Target, the flagellar protein FliJ from Liberibacter (possibly one domain of it): MRFRDSKKICKILSVQHCLKSVAEVNLTCTILERKKINILREELINSINSTALTNPLLASHYSRFYHYLSDNDKKISSLQSTQEHILLSEKAKIDRLTEMTDRIHILEERQFEDKNNEENIEQKIIFNAVSRKFMSL
Starting design, a 67-residue minibinder: DDDDDDDDDDDDDDGDRKFLKAMIKFIRKFIKDLKKEIKDDGDDDDDDGKELLELLKEMLKKLEKLL

Structure prediction before any mutation:
């Protein structure tokens, strides 16, 4: 006996979509953090170039902060790669659940159409009998 | 009297946390019912059922981490 309630499978599919959305948000936040780091690194290069001759101590401080940001970006790059793999895994689960849901929907449509055809015939017979007695409210 | 077990309020136990707990409860029940269904079919070639079971177990793990 298969678990053939399409409402329950649709709920499972909805939960999987939520998990994919969480993975997408996590990846997006990581990508945005890397963009912020890259903007700061570009600003630091300009600050290093503008102070190298006139204030070498300050330029040295800017250079150390640049390397600190570069080390952070390497760590975040590894995190981004992991998050990309997680997102692909969540998408694959959605694809498999969607295939299962489609098979269940097809089976339910066949069963519903067969039963609905029987009920429609019975309702037409009842309606015709009632129509012959067009009285009462 | 069992009233105190239901008063475990975290500072941020809002509607999202209650919704997450309801999903976890639903998934756990679904897993139980699916395991019985696979066993009642005699462990015959129910590859879709076994694949769904593994997917649900991983889904449950991830939901529990979010909690």
């Amino acid at each position: 006996m298969r678990f053939r309630d399409s409402k329950k499978i649709c709920k499972i599919l909805s939960v999987q979509h939520c998990l994919k959305s969480v993975a997408e948000v996590n990846l997006t936040c990581t990508i945005l953090e890397r963009k912020k780091i890259n903007i700061l690194r570009e600003e630091l290069i300009n600050s290093i170039n503008s102070t190298a001759l006139t204030n070498p101590l300050l330029a040295s401080h800017y250079s150390r902060f640049y390397h600190y940001l570069s080390d952070n970006d390497k760590k975040i790059s590894s995190l981004q790669s992991t998050q990309e793999h997680i997102l692909l895994s969540e998408k694959a689960k959605i694809d498999r659940l969607t295939e299962m849901t489609d098979r269940i929907h097809i089976l339910e449509e066949r069963q519903f159409e067969d039963k609905n055809n029987e009920e429609n015939i019975e309702q037409k017979i009842i309606f015709n009998a009632v129509s012959r007695k067009f009285m009462s409210l | 009297d069992d009233d105190d077990d239901d008063d475990d309020d975290d500072d941020d136990d809002d509607g999202d946390r209650k919704f997450l707990k309801a999903m976890i409860k639903f998934i756990r029940k679904f897993i139980k019912d699916l395991k019985k269904e696979i066993k009642d079919d005699g462990d015959d070639d129910d590859d879709d059922g076994k694949e769904l079971l593994e997917l649900l177990k991983e889904m449950l793990k991830k939901l529990e981490k979010l909690l």

The binder sits against two helical stretches of the target. One runs from D5 to L19 near the start of the chain, the other from E90 to R103, and M1 in the loop at the very beginning adds an edge. The surface is mixed. I9, I12, V15, L19, L97 and M100 offer greasy patches, while K8, K11, K93, R96 and R103 surround them with positive charge. D5 and E90 are the acidic exceptions.

The binder answers with two helices. On helix 1, M23, F26 and F30 lie against the target's first helix, and E37 reaches the target's first residues. On helix 2, L52, L55, L56, M59 and L63 supply hydrophobic packing, while D48, E51, E58 and K62 form salt bridges. Everything here, poses and rankings alike, is computed; no binding has been measured. In each round, mutations are made to the working design, which is replaced only if the result ranks higher.

The first round makes F30D/G49K, and predicted binding is unchanged, so the working design stays as it is. F30 on helix 1 packs on the target's F3, K8, I9 and I12. D30 gives up that packing and forms salt bridges with R4 and K8 instead. K49, at the start of helix 2, only grazes R2. A plausible reading is that new charge pairing at position 30 offsets the lost hydrophobic contact.

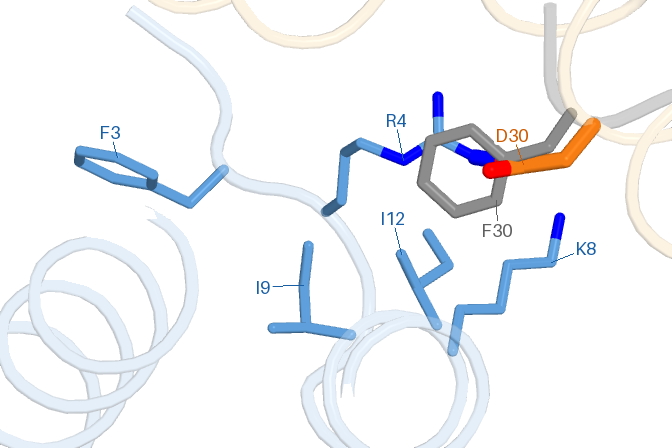
F30D in close-up, with the old side chain gray, the new one orange and the target's F3, R4, K8, I9 and I12 blue. Dashes in these pictures mark polar contacts in a single prediction; the text follows the consensus of the predictions, so the two can differ.

Next comes E37K/D41N, which ranks lower than the working design and is not kept. In the working design, the E37 side chain hydrogen-bonds to the backbone of the target's R2 and F3 and packs on M1 and F3. K37 keeps a hydrogen bond only to the backbone of R2, and packs on R2 itself. N41, near the end of helix 1, makes only slight contact, as D41 did. The likely cost is putting a positive side chain beside a positive one, though the two mutations were not separated.

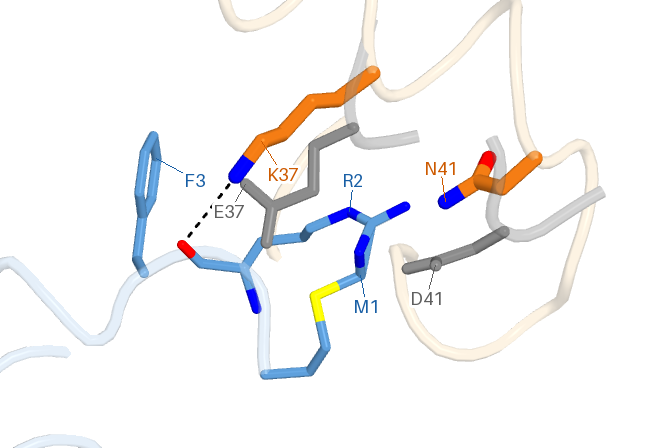
E37K and D41N in close-up, with the target's M1, R2 and F3.

The following round tries F30L/L63V. It is predicted to bind far worse, and the working design is unchanged. F30 packs on F3, K8, I9 and I12; L63, near the end of helix 2, packs on V15 and L19. The variant has no reliably predicted pose, so its new contacts cannot be read. Both replacements are smaller hydrophobics, and lost packing is a reasonable suspicion, but the blame cannot be divided between them.

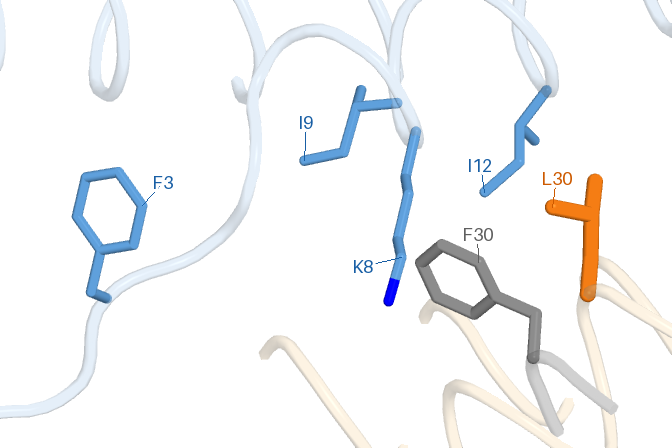
F30L in close-up, with the target's F3, K8, I9 and I12.

D8S/D41G is tested next, and it ranks about level with the working design, which therefore stays. D8, in the aspartate-rich beginning of the binder, has no steady contact with the target, and neither does S8. D41 makes only a marginal contact with M1, and G41 loses it. With so little interface at either position, there is probably little binding to gain or lose.

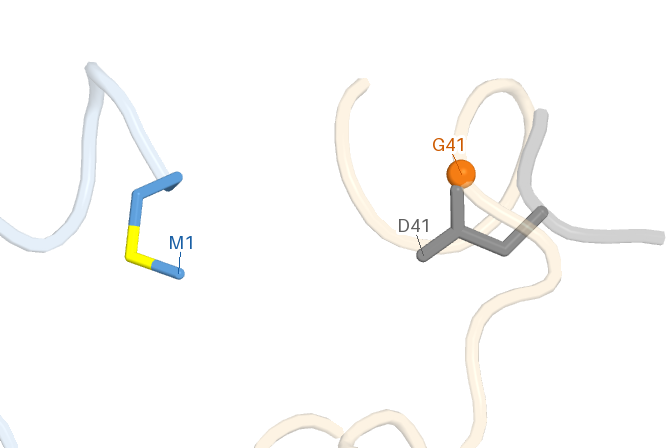
D41G in close-up, with the target's M1.

F30L returns in the next round, now paired with L55V, and predicted binding is again greatly reduced; neither mutation is adopted. L55 sits in the middle of helix 2 and packs on the target's K93 and L97, while F30 covers the first target helix. Once more the complex cannot be placed with confidence. Valine is smaller than leucine, just as leucine is smaller than phenylalanine, so lost packing may contribute on both helices. The pair does not show which change matters more.

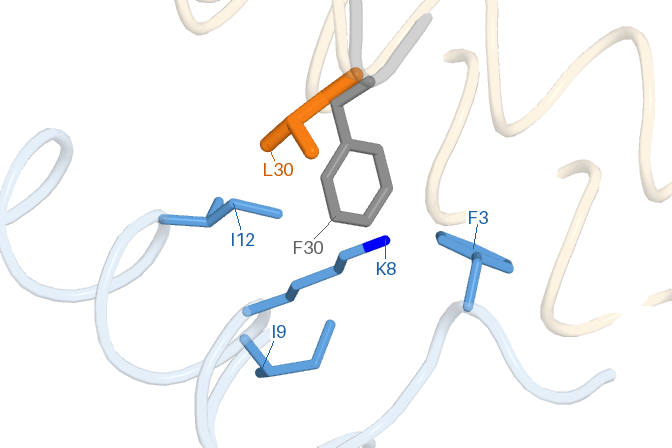
F30L in close-up, from the pair with L55V, with the target's F3, K8, I9 and I12.

Now take F26H/L52V. This pair is predicted to bind far worse, leaving the working design in place. F26 on helix 1 packs on K8, K11 and I12, and L52 on helix 2 packs on M100. No trustworthy arrangement emerges for the variant. Histidine is more polar than phenylalanine and valine is smaller than leucine, so weaker hydrophobic packing is a fair guess, with the shares unknown.

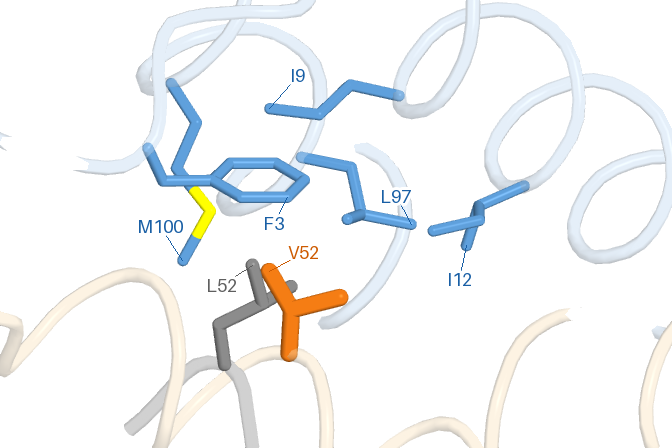
L52V in close-up, with the target's F3, I9, I12, L97 and M100.

E51S/K62I follows, and it ranks far lower; the working design does not change. E51 on helix 2 forms a salt bridge with the target's R96 and packs on M100. Farther along that helix, K62 forms a salt bridge with E90 and packs on E90 and L19, despite lying close to the like-charged K93. Neither S51 nor I62 carries a charge, so both salt bridges must go, which may explain much of the loss. The variant's pose is too uncertain to say more.

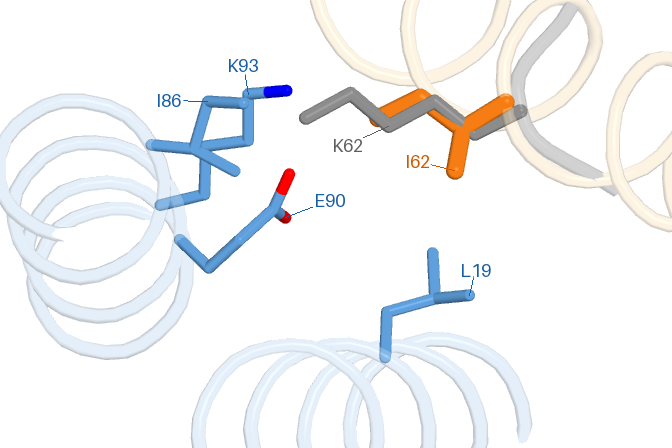
K62I in close-up, with the target's L19, I86, E90 and K93.

With G49N/L55I, predicted binding is improved, and both mutations enter the working design. N49 has no steady contact with the target, just like G49 before it. I55 still packs on L97 but no longer on K93, while the unchanged L52 now also packs on I9. That extra hydrophobic contact may help, but the contacts do not settle which mutation is responsible.

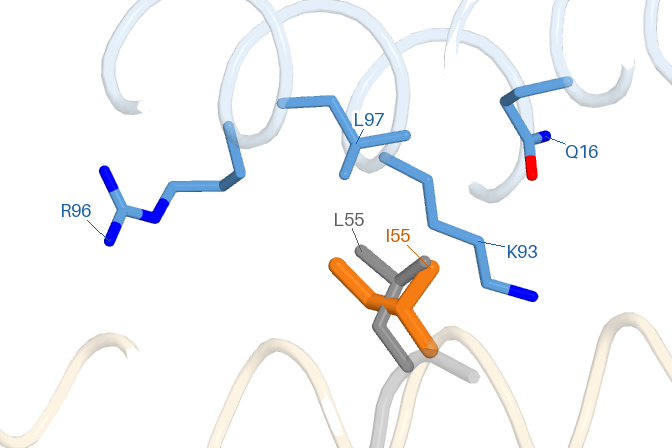
L55I in close-up, with the target's Q16, K93, R96 and L97.

D33M/E58D is made on this updated design and ranks lower, so it is dropped. M33 on helix 1 touches K8 only lightly, as D33 did. E58 on helix 2 forms a salt bridge with K93. D58 keeps that bridge but now also lies close to E90, another acid. Repulsion there is one possible cost; losing the negative charge of D33 near K8 could be another.

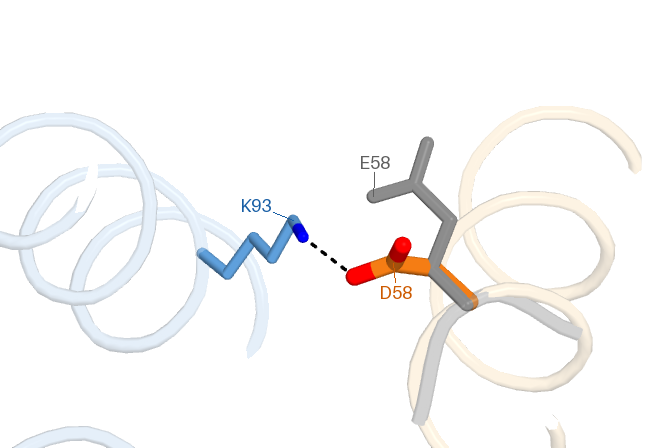
E58D in close-up, with the target's K93.

What happens when one aromatic replaces another? F26W/K62N leaves predicted binding unchanged, and the working design stands. W26 packs on K8, K11 and I12, exactly as F26 does. N62 exchanges the salt bridge with E90 for a hydrogen bond to it and still packs on L19. Tryptophan probably suits this spot because it is also large and aromatic, and N62 remains polar enough to pair with E90.

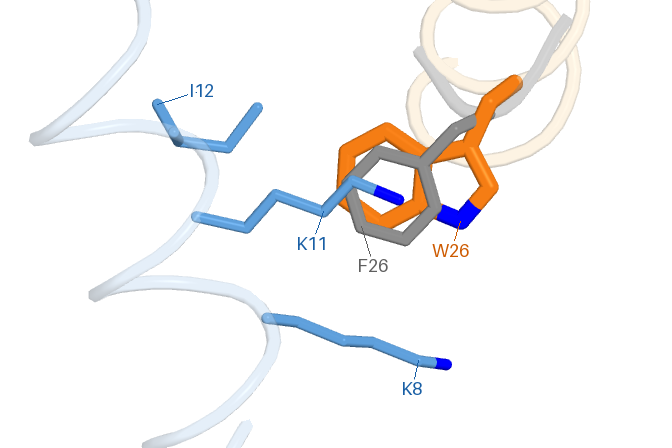
F26W in close-up, with the target's K8, K11 and I12.

The same helix 1 position then receives an acid in F26E/L52M, which is predicted to bind worse and is not carried forward. E26 forms a salt bridge with K11 but loses the packing on K8, K11 and I12. M52 keeps its contacts with I9 and M100 and adds L97. Since position 52 loses no listed contact, the missing aromatic packing at 26 is the likelier cost, although the pair cannot prove it.

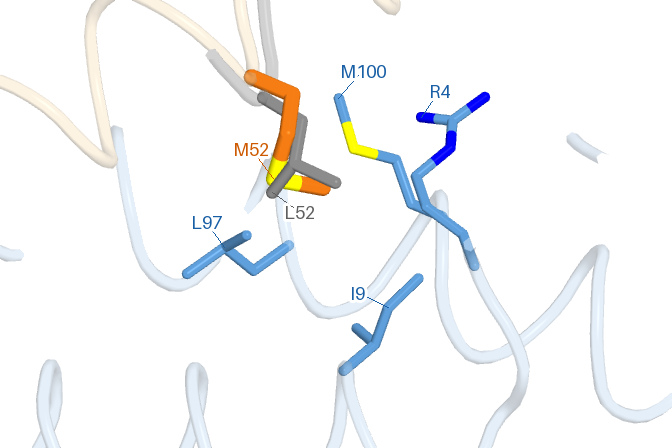
L52M in close-up, with the target's R4, I9, L97 and M100.

N49D/E51R ranks far lower, and the working design remains. N49 has no steady contact to lose. E51 packs on R96 and M100 and forms a salt bridge with R96. The variant has no dependable pose, but R51 would bring a positive charge to a positive residue, so repulsion is the natural inference.

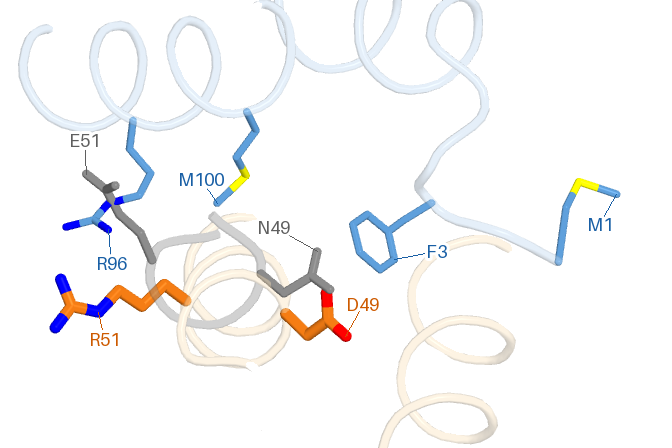
E51R and N49D in close-up, with the target's M1, F3, R96 and M100.

D47Q/E51D keeps an acid at position 51, and it is predicted to bind better; both mutations join the working design. D51 retains the salt bridge and packing with R96 but gives up the contact with M100. Q47, just before helix 2's main contact face, lightly touches R96, where D47 had no steady contact. Keeping the charge pair fits the result, yet these contacts do not clearly explain the gain.

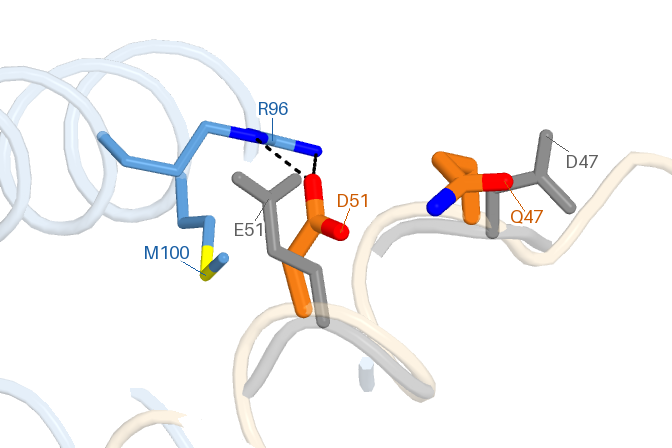
E51D and D47Q in close-up, with the target's R96 and M100.

F30E/M59Q brings no change in predicted binding, so the working design is kept. F30 now packs on K8 and I12; E30 packs on K8, forms a salt bridge with it and loses I12. M59 on helix 2 packs on I12, V15, Q16 and L19. Q59 still packs on V15 and L19, and its side chain hydrogen-bonds to Q16 and to the backbone of I12. In both places, polar contacts may make up for reduced packing.

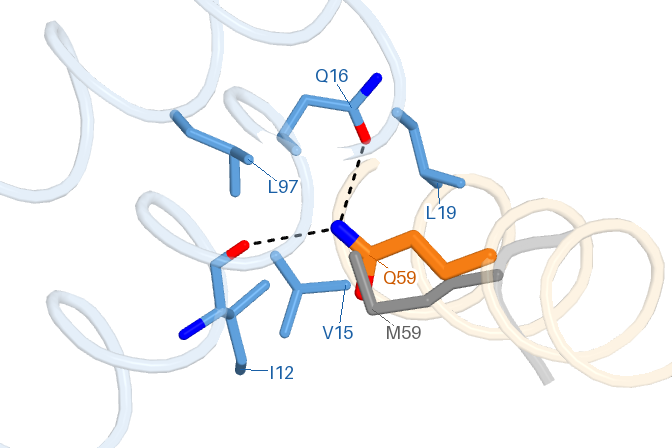
M59Q in close-up, with the target's I12, V15, Q16, L19 and L97.

D1S/K65A also ranks about the same, and neither mutation is taken up. D1 lies in the loose start of the binder and K65 near the end of helix 2. Neither has a steady contact with the target before or after the change, which probably explains the flat result.

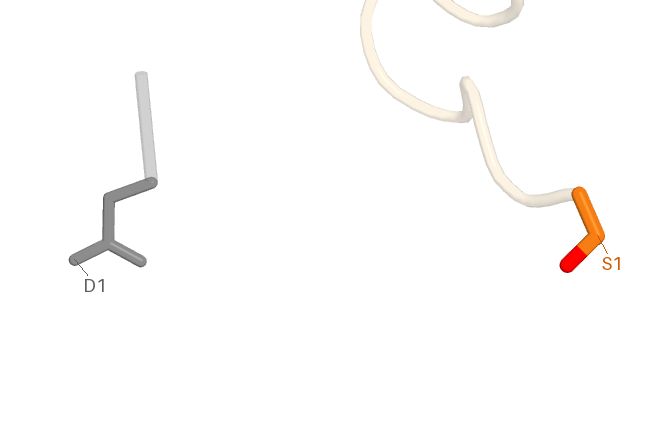
D1S in close-up, with the old binder laid onto the new pose and no target residue close enough to be drawn.

In F26L/M59Y, both helices change, and predicted binding is greatly reduced. The working design is retained. F26 packs on K8, K11 and I12, and M59 on I12, V15, Q16 and L19; the contacts of L26 and Y59 cannot be read with confidence. Leucine lacks phenylalanine's aromatic ring, while tyrosine is bulkier than methionine, so a poorer fit at either site is possible.

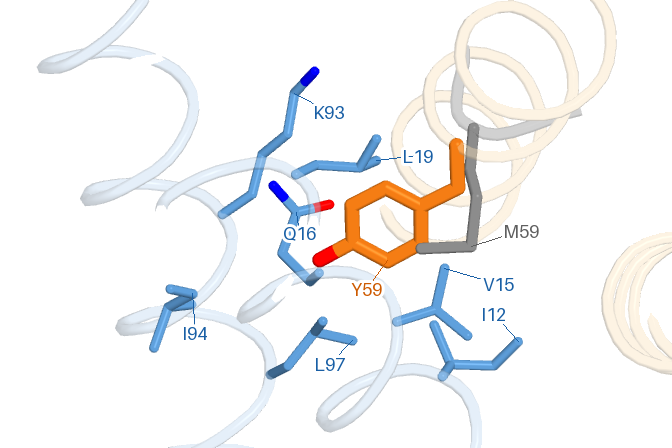
M59Y in close-up, with the variant laid onto the earlier design's pose and the target's I12, V15, Q16, L19, K93, I94 and L97.

L34T/M59Q is level with the working design, which stays. Neither L34 nor T34 on helix 1 has a steady contact with the target. Q59 again hydrogen-bonds to Q16 and the backbone of I12, this time packing only on V15. As before, those polar contacts plausibly compensate for lost packing.

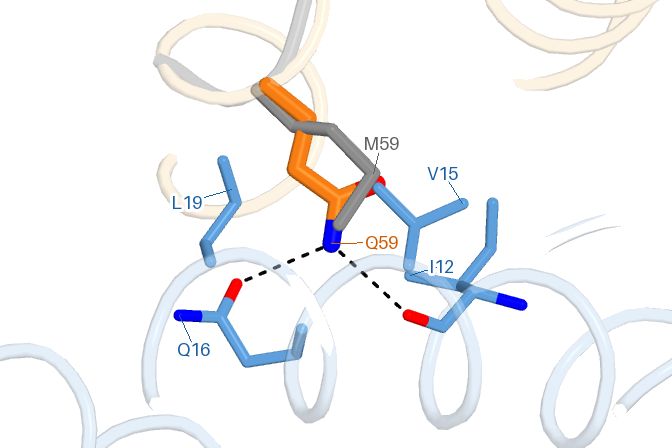
M59Q in close-up, from the pair with L34T, with the old binder laid onto the new pose and the target's I12, V15, Q16 and L19.

Then comes L52Y/K62R, predicted to bind far worse and not adopted. L52 packs on M1, I9 and M100; Y52 loses M1 and gains L97. R62 keeps K62's packing on L19 and salt bridge with E90. Tyrosine's larger, more polar side chain may fit poorly among these hydrophobic residues, but the contacts alone do not account for so large a drop.

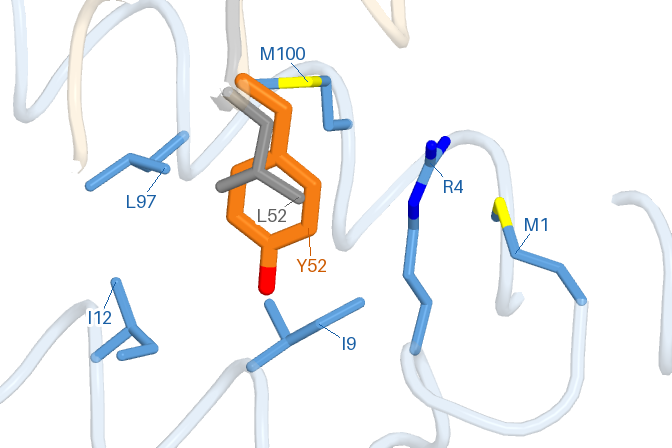
L52Y in close-up, with the target's M1, R4, I9, I12, L97 and M100.

That was the last round. The best design is the working design carrying D47Q, G49N, E51D and L55I, and it ranks far higher than the start: DDDDDDDDDDDDDDGDRKFLKAMIKFIRKFIKDLKKEIKDDGDDDDQDNKDLLEILKEMLKKLEKLL

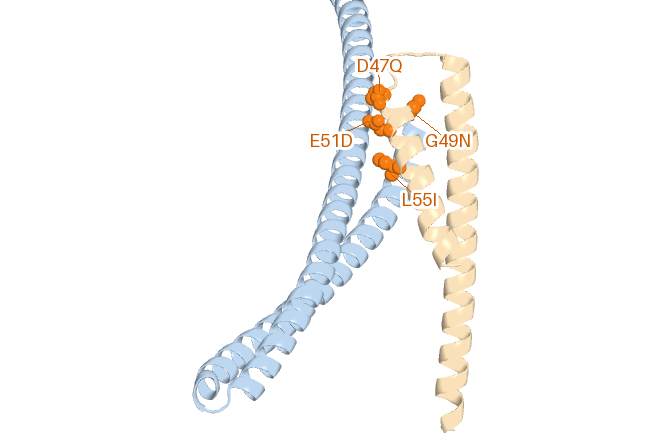
The whole final complex, with the target pale blue, the binder pale orange and the side chains that differ from the start shown as orange spheres.

What do the predictions favor against this target? At position 26, a large aromatic: F and W both serve beside K8, K11 and I12, while H, L and E all appear in losing pairs. Position 30 is more permissive in one direction. Beside K8, F, D and E rank alike, but L fails in both of its pairs.

On helix 2, the predictions favor an acid at 51 facing R96, with D in the best design and S and R in heavily losing pairs. They favor keeping L at 52, since V, M and Y all come with losses, though never alone. At 55, I belongs to an improving pair and V to a failing one. M or Q suits 59; Y is doubtful. At 62, a side chain that can pair with E90 seems sensible: K and N hold up, I fails alongside E51S, and R is unresolved because it came with L52Y.

Acids at 37 and 58 also look worth keeping, E in both cases, though each rests on a single paired test. Avoid adding positive charge near R2 or R96, and avoid trimming the hydrophobic contacts on both helices at once. Changes at positions 1, 8, 34, 41 and 65, which touch the target little or not at all, offer no predicted gain here.